# Mutating a helical minibinder against a tail fiber assembly protein

The starting design was a helical minibinder of 93 residues, modelled with its first helix lying across a tail fiber assembly protein from Enterobacterales.

Target sequence: MMNYIFSAKSNAFYPVSMQADYEEAGSWPSDGIEVSDDDFNLYSGYPPEGKILSADKNGLPVWVDKPAPSKEQLIAEAESTRELNISTALQSISLLQLKLQAGRKLTDAQSAQVNSVLDYVDALEAVDTSKAPDITWPVGP

Starting design: GSKLRRKAKVLFHEQEILIQQLYQEPGNNPAAKKLLKQLEEELGKYRELFEEIREREDDDDDDEEEEELEELAEKLESQMKQLESVIEKLKSQ

The two are predicted to dock like this:
């Protein structure tokens, strides 16, 4: 007696014990194929490095190589990197910004630190993320 | 009753499926955006079922059914909070 099916269309496993519940909801997969508990445990877990879950030609679960990132994904990752670097850089001088807002003078060293961080932020803002993954990231202070 | 409990059971399992699929698509990419949309649709289904349960409680003269409906509402609210947390985490990436 097998406890699970795999649906290639939804790329997911369903417990047979829930078949009646899913049929009541109208969403039990019509393409399900029964799988062993060992196959369920193997393929429902975290994928091996570089692999993702897919279906073979018979509709059974299999690990396949993870597809290369799309251009859109590479750009989004670069945009996230830029935003994180800007946020981290500004946070590193937040006390000095507060001192300036309070009307205090910064030392020459502190002023140089603030200007160096601001130059780095300016360089980050100028990065053209549409060129991902071919980006030369500015080096922070 | 029993019908509402079965609807909730299906929704809970569909949430587990979507979370399992996140193992394969961490981060900010088109597949993660599709999963985010699916999670938001699932949250909408949870809210609809929660409202249906509350309407049954208001119409119900049977104290035992009302208690069972209240227990189901509590479980559903807990899962909705979990789903909202996952959605917020994905939006912040």
């Amino acid at each position: 007696m097998m406890n699970y099916i795999f649906s290639a269309k939804s790329n997911a496993f369903y417990p047979v014990s829930m078949q009646a519940d899913y049929e009541e909801a109208g969403s039990w997969p019509s393409d399900g194929i029964e799988v062993s508990d060992d196959d369920f445990n193997l393929y429902s877990g975290y994928p091996p490095e570089g692999k993702i879950l897919s279906a073979d030609k018979n509709g059974l679960p299999v690990w396949v190589d993870k597809p290369a990132p799309s251009k859109e994904q590479l750009i989004a990752e670069a945009e996230s990197t830029r935003e994180l670097n800007i946020s981290t850089a500004l946070q590193s001088i937040s006390l000095l910004q507060l001192k300036l807002q309070a009307g205090r003078k910064l030392t020459d060293a502190q002023s140089a630190q603030v200007n160096s961080v601001l130059d780095y932020v300016d360089a980050l803002e100028a990065v053209d993320t549409s060129k991902a993954p071919d980006i030369t990231w500015p080096v922070g202070p | 009753g029993s019908k509402l409990r079965r609807k909730a059971k299906v929704l809970f399992h569909e949430q587990e499926i979507l979370i399992q699929q996140l193992y394969q698509e961490p981060g900010n990419n088109p597949a993660a955006k599709k999963l985010l949309k699916q999670l938001e649709e699932e949250l909408g289904k949870y809210r609809e079922l929660f409202e249906e349960i509350r309407e049954r409680e208001d119409d119900d003269d049977d104290d035992e059914e009302e208690e069972e409906l209240e227990e189901l509402a509590e479980k559903l609210e807990s899962q909705m909070k979990q789903l909202e947390s996952v959605i917020e985490k994905l939006k912040s990436q």

At the center of the interface, binder His13 nestled among target Tyr14, Pro15, Met18 and Tyr22 and hydrogen-bonded to Tyr22. Binder Val10 and Glu14 met the same tyrosine, while Ile17 rested against target Ala12 and Tyr14. Toward one end of the helix, Arg6 and Lys9 faced target Asp21. Toward the other, Gln21 hydrogen-bonded to the backbone of target Ser10, and Gln24 lay against target Pro47. From the binder's second helix, Asn29 and Pro30 reached target Gln73.

All structures and binding effects described here are computed estimates that experiments would have to confirm.

## 1. K9R

The predicted effect of K9R was neutral, so the starting design stayed. Arginine kept the lysine's contact with target Met18 but lost its salt bridge to target Asp21, suggesting that this particular bridge was dispensable.

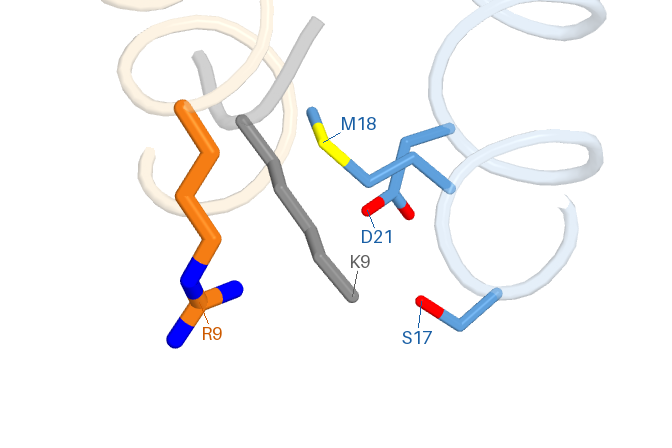
K9R near target Ser17, Met18 and Asp21, with the old side chain in gray, the new one in orange and target residues in blue. Only one of the repeated predictions is pictured each time, with dashes for its possible hydrogen bonds; the text follows the consensus of the predictions, so the two can differ.

## 2. Q24R

Q24R had a strongly negative predicted effect and was dropped. The glutamine had rested against target Pro47, whereas with arginine the binder could not be placed reliably. A longer, charged side chain may be hard to accommodate beside that nonpolar ring.

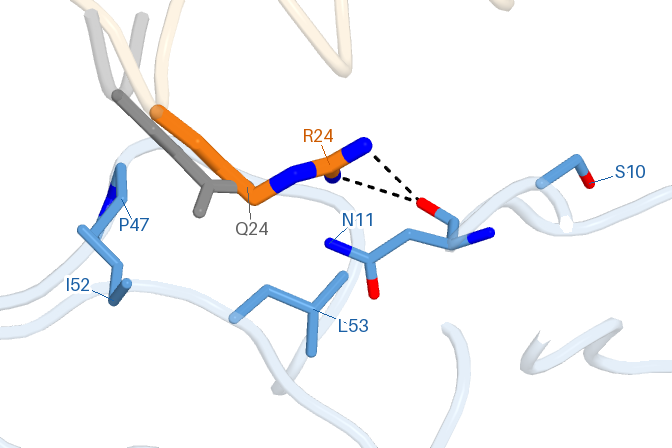
Q24R with target Ser10, Asn11, Pro47, Ile52 and Leu53.

## 3. V10R

For V10R, the predicted effect was sharply negative. Valine had fitted against target Asp21 and Tyr22, and its replacement left the binding pose uncertain. Arginine could in principle pair with the aspartate, but the site probably suits a compact hydrophobic group better.

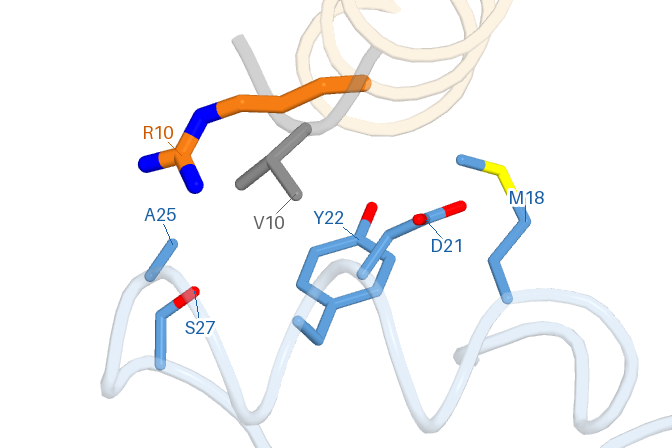
V10R among target Met18, Asp21, Tyr22, Ala25 and Ser27.

## 4. E14A

E14A was set aside with a negative predicted effect. The glutamate had lain against target Tyr22, and the alanine design had no dependable pose. Glutamate's methylene groups can cover part of an aromatic ring, and alanine may be too short to do so.

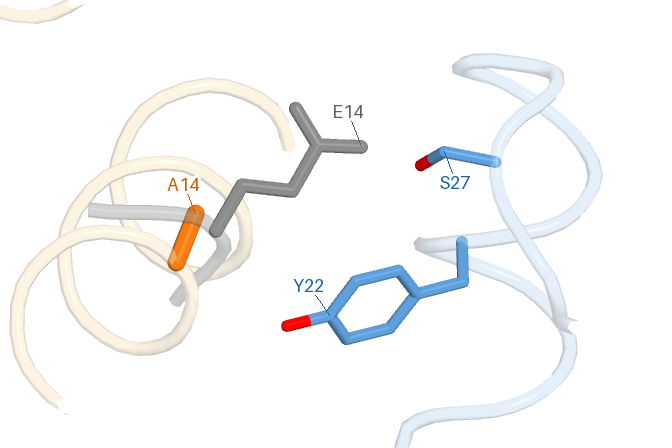
E14A beside target Tyr22 and Ser27.

## 5. P30E

The predicted effect of P30E was strongly positive, making this the best design so far. Proline had touched target Glu72 and Gln73, yet glutamate made no lasting contact with the target, so its contacts do not explain the gain. Replacing a rigid proline near the start of the second helix may have let the binder settle differently.

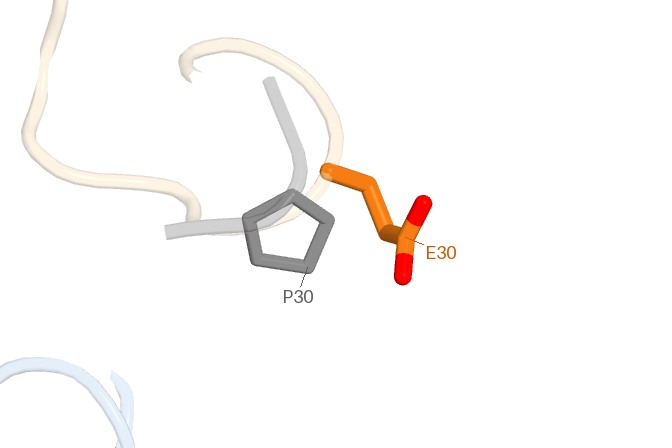
P30E, with the old binder laid onto the new pose and no target residue close enough to draw.

## 6. R6Q

Added to the P30E design, R6Q had a large negative predicted effect. In that parent, binder Arg6 leaned on target Asp21 and formed salt bridges with both Asp21 and Glu24. Glutamine gave no reliable pose, plausibly because a neutral amide cannot complement this acidic patch.

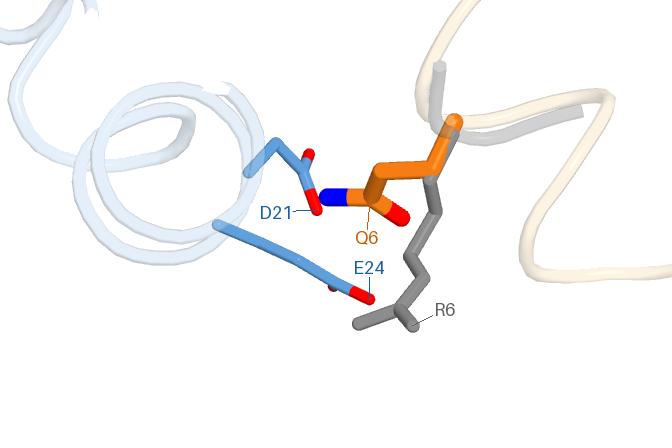
R6Q near target Asp21 and Glu24, with the variant laid onto the earlier design's pose.

## 7. N28H

N28H was negative in its predicted effect and was not kept. The asparagine, in a binder loop, had only grazed target Gln73, and histidine found no steady partner.

Elsewhere, binder Arg6 gained packing and a hydrogen bond with target Ala20, and binder His13 gained a hydrogen bond to the backbone of target Phe13. However, binder Lys9 left target Met18, and binder Gln21 lost a hydrogen bond to the backbone of target Asn11. The losses may have outweighed the gains.

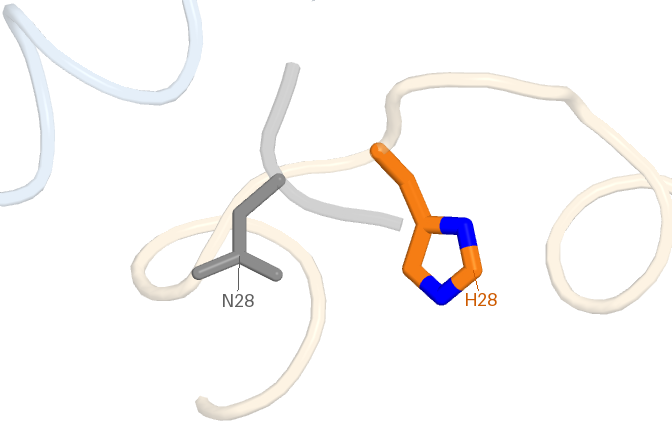
N28H, with the old binder superposed on the new pose and no target residue near enough to show.

## 8. H13L

With H13L, the predicted effect was heavily negative. Histidine had contacted target Tyr14, Pro15, Met18 and Tyr22, while leucine left the complex poorly defined. Leucine offers hydrophobic surface, but it lacks both the flat ring and the ability to hydrogen-bond to Tyr22, and either loss could matter.

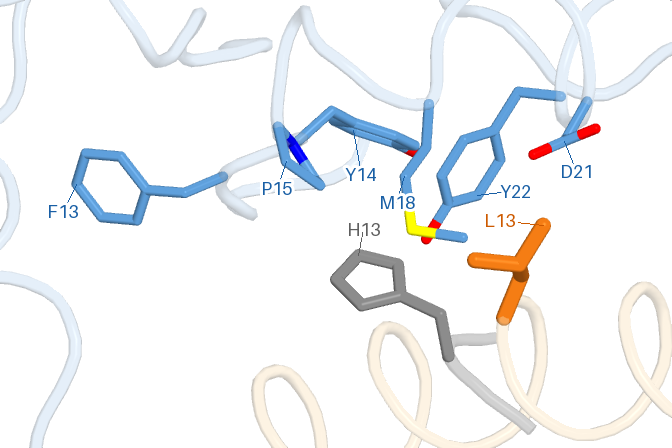
H13L among target Phe13, Tyr14, Pro15, Met18, Asp21 and Tyr22.

## 9. I17T

I17T produced a strongly negative predicted effect. Isoleucine had covered target Ala12 and Tyr14, and no trustworthy pose emerged with threonine. Both are beta-branched, but threonine is smaller and carries a hydroxyl, probably a poor match for this hydrophobic surface.

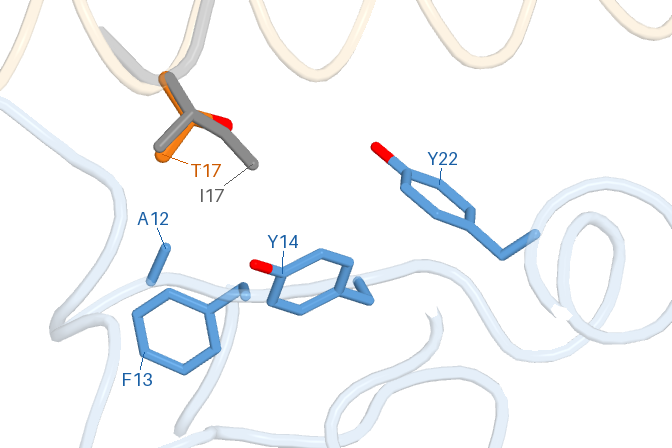
I17T near target Ala12, Phe13, Tyr14 and Tyr22, with the variant laid onto the earlier pose.

## 10. H13F

A large negative predicted effect followed from H13F. The binder could no longer be placed with confidence, even though phenylalanine preserves a flat ring. Taken with H13L, this suggests that the pocket needs histidine's hydrogen bond to target Tyr22, its particular size and shape, or both.

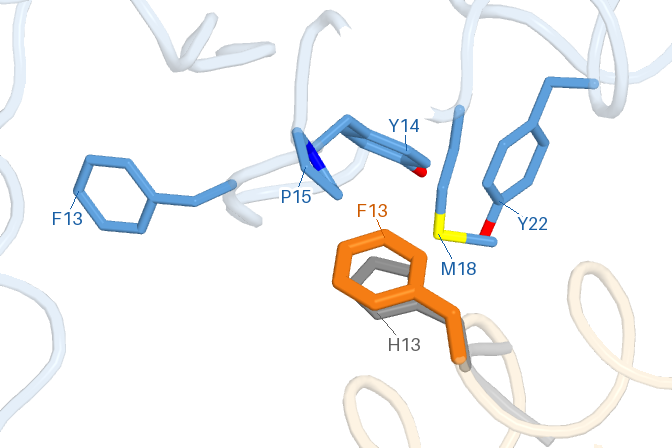
H13F among target Phe13, Tyr14, Pro15, Met18 and Tyr22, with the variant laid onto the earlier pose.

## 11. I17L

The predicted effect of I17L was strongly negative. Leucine still reached target Ala12 and Tyr14, but binder His13 lost contact with target Pro15, and binder Gln21 lost its hydrogen bond to the backbone of target Asn11. Moving the side chain's branch point may have nudged the helix out of its seat. Alongside I17T, this argues that both shape and hydrophobicity count here.

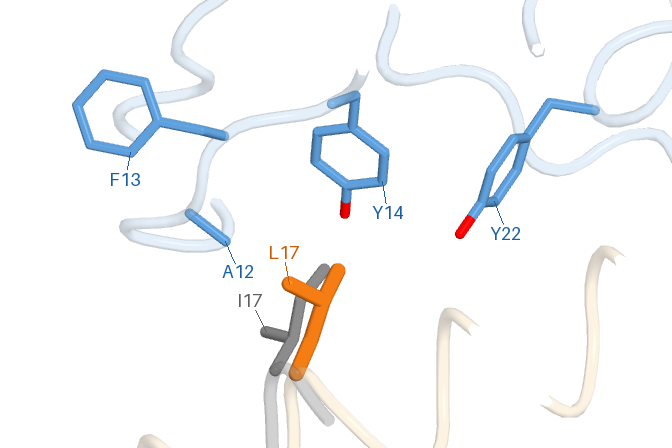
I17L beside target Ala12, Phe13, Tyr14 and Tyr22.

## 12. R6Y

R6Y was discarded after a sharply negative predicted effect. Tyrosine cannot reproduce arginine's salt bridges with target Asp21 and Glu24, and the pose became uncertain. As with glutamine, the missing positive charge is the likeliest cause.

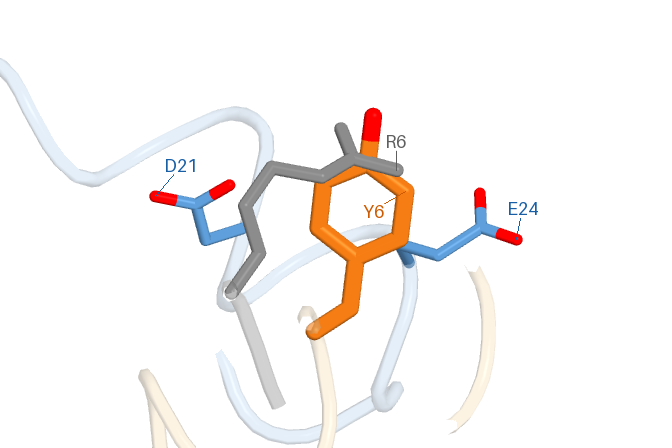
R6Y with target Asp21 and Glu24.

## 13. Q20K

Q20K had a positive predicted effect and joined P30E in the best design so far. On the first helix, the glutamine had merely brushed target Ser44, whereas lysine hydrogen-bonded to that residue's backbone. Its longer, flexible chain presumably brought a charged donor within reach of the carbonyl oxygen.

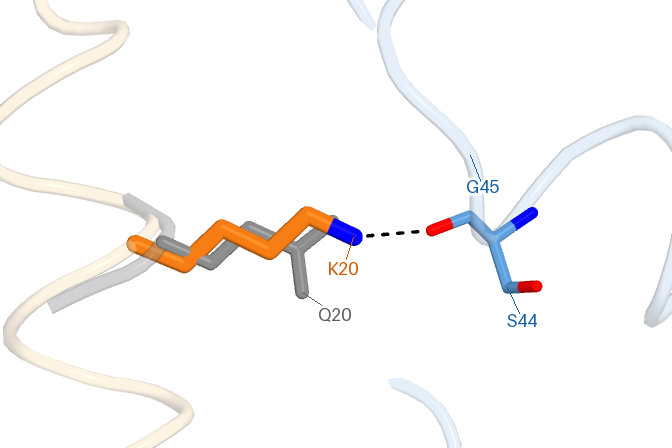
Q20K beside target Ser44 and Gly45.

## 14. A31L

Against the design carrying P30E and Q20K, A31L was neutral in its predicted effect and was not adopted. Neither side chain at this second-helix position held a contact with the target. Binder Glu25 newly touched target Ile52, without evident benefit.

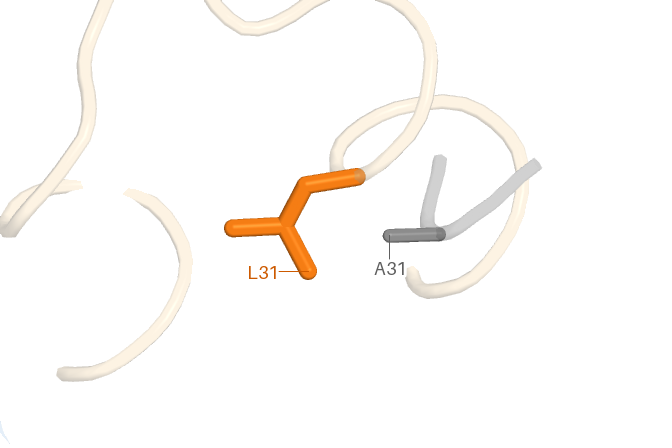
A31L, with no target residue close enough to draw.

## 15. S85E

For S85E, the predicted effect was negative, and serine stayed. This position lies on the binder's third helix, where neither residue engaged the target steadily. The contacts offer no explanation.

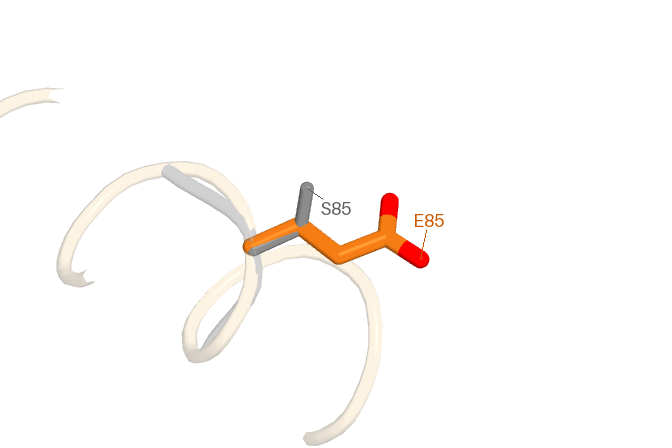
S85E, with the old binder laid onto the new pose and no target residue within drawing range.

## 16. E30P

The reversion E30P had a negative predicted effect, so glutamate was retained. Proline touched target Ala76, where glutamate had made no persistent contact. This agreed with design 5: with or without binder Lys20, glutamate was favored even though proline was the residue that met the target.

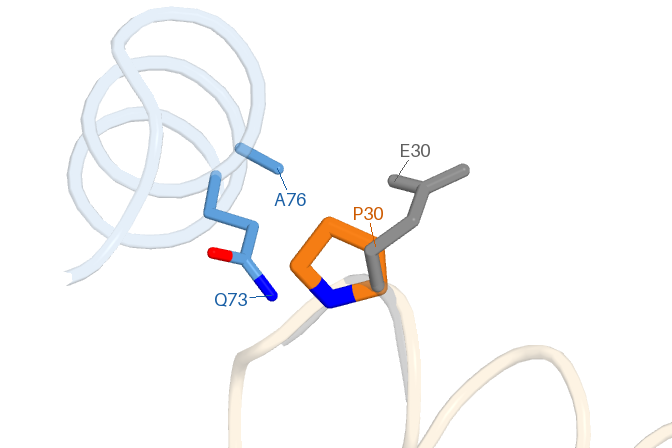
E30P near target Gln73 and Ala76, with the old binder laid onto the new pose.

## 17. K3R

K3R had essentially no predicted effect and was not carried forward. Lysine, early in the first helix, had formed a salt bridge with target Glu24, which arginine only skimmed. Binder Arg6 also lost its bridge to target Asp21. Individual ion pairs here may be expendable as long as the positive charges remain.

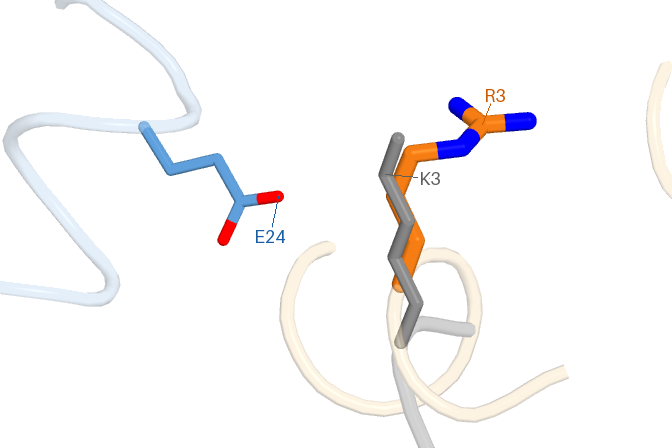
K3R beside target Glu24.

## 18. N28D

The predicted effect of N28D was neutral, leaving the best design so far unchanged. Like asparagine, aspartate made only glancing contact with target Gln73. Their similar shapes may explain why the loop tolerated this mutation better than histidine.

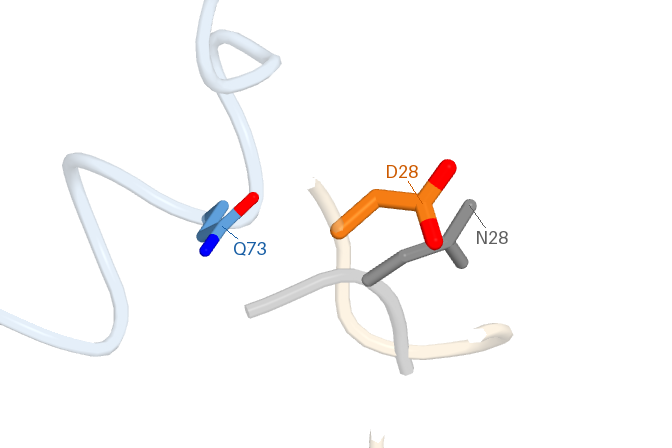
N28D near target Gln73.

## 19. V10A

V10A gave a strongly negative predicted effect. Without valine against target Asp21 and Tyr22, the binder had no well-defined placement. Alanine probably underfills a space for which arginine was too large or too polar.

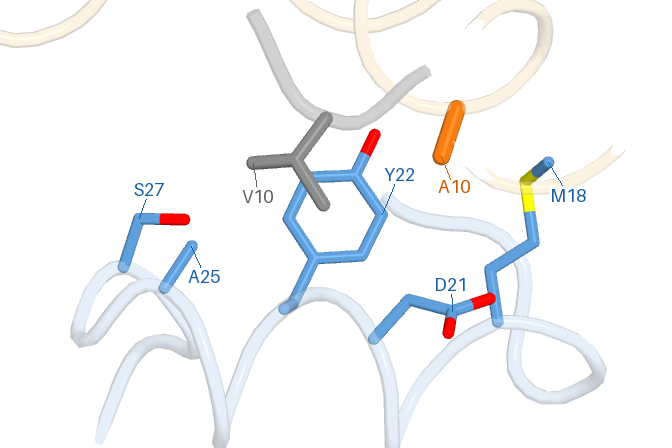
V10A among target Met18, Asp21, Tyr22, Ala25 and Ser27.

## The final design

The best design overall was design 13, which carried P30E and Q20K. Its interface was modelled with confidence, and the predicted effect relative to the start was strongly positive.

Final sequence: GSKLRRKAKVLFHEQEILIKQLYQEPGNNEAAKKLLKQLEEELGKYRELFEEIREREDDDDDDEEEEELEELAEKLESQMKQLESVIEKLKSQ

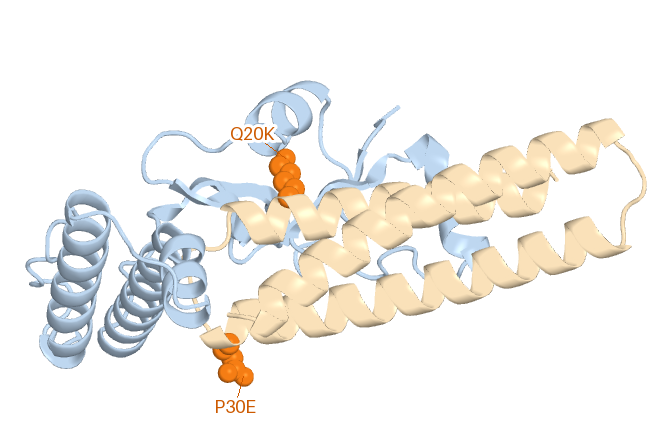
The whole final complex, with the target in pale blue, the binder in pale orange and the side chains changed by P30E and Q20K as orange spheres.

## What this target wants from a binder

The predictions favor a helix that closely fits the surface around target Tyr14 and Tyr22. On the binder, that means a compact valine at position 10, a hydrogen-bonding histidine at 13 and isoleucine's specific shape at 17. Binder Glu14, which in the final model met target Tyr22 and hydrogen-bonded to target Ser27, is preferred over alanine.

On one side of this core, the predictions favor positive charge facing target Asp21 and Glu24, above all from binder Arg6, while positions 3 and 9 accept lysine or arginine. On the other side, they favor hydrogen bonds to the target's backbone, from binder Lys20 to target Ser44 and from binder Gln21 to target Ser10 and Asn11, although Gln21 itself was never mutated.

The changes to avoid, by these predictions, are resizing or reshaping the core side chains, removing the charge at binder position 6, and placing arginine at 24 against target Pro47. Away from the main interface, the predictions prefer glutamate to proline at binder position 30, asparagine or aspartate to histidine at 28, and serine to glutamate at 85.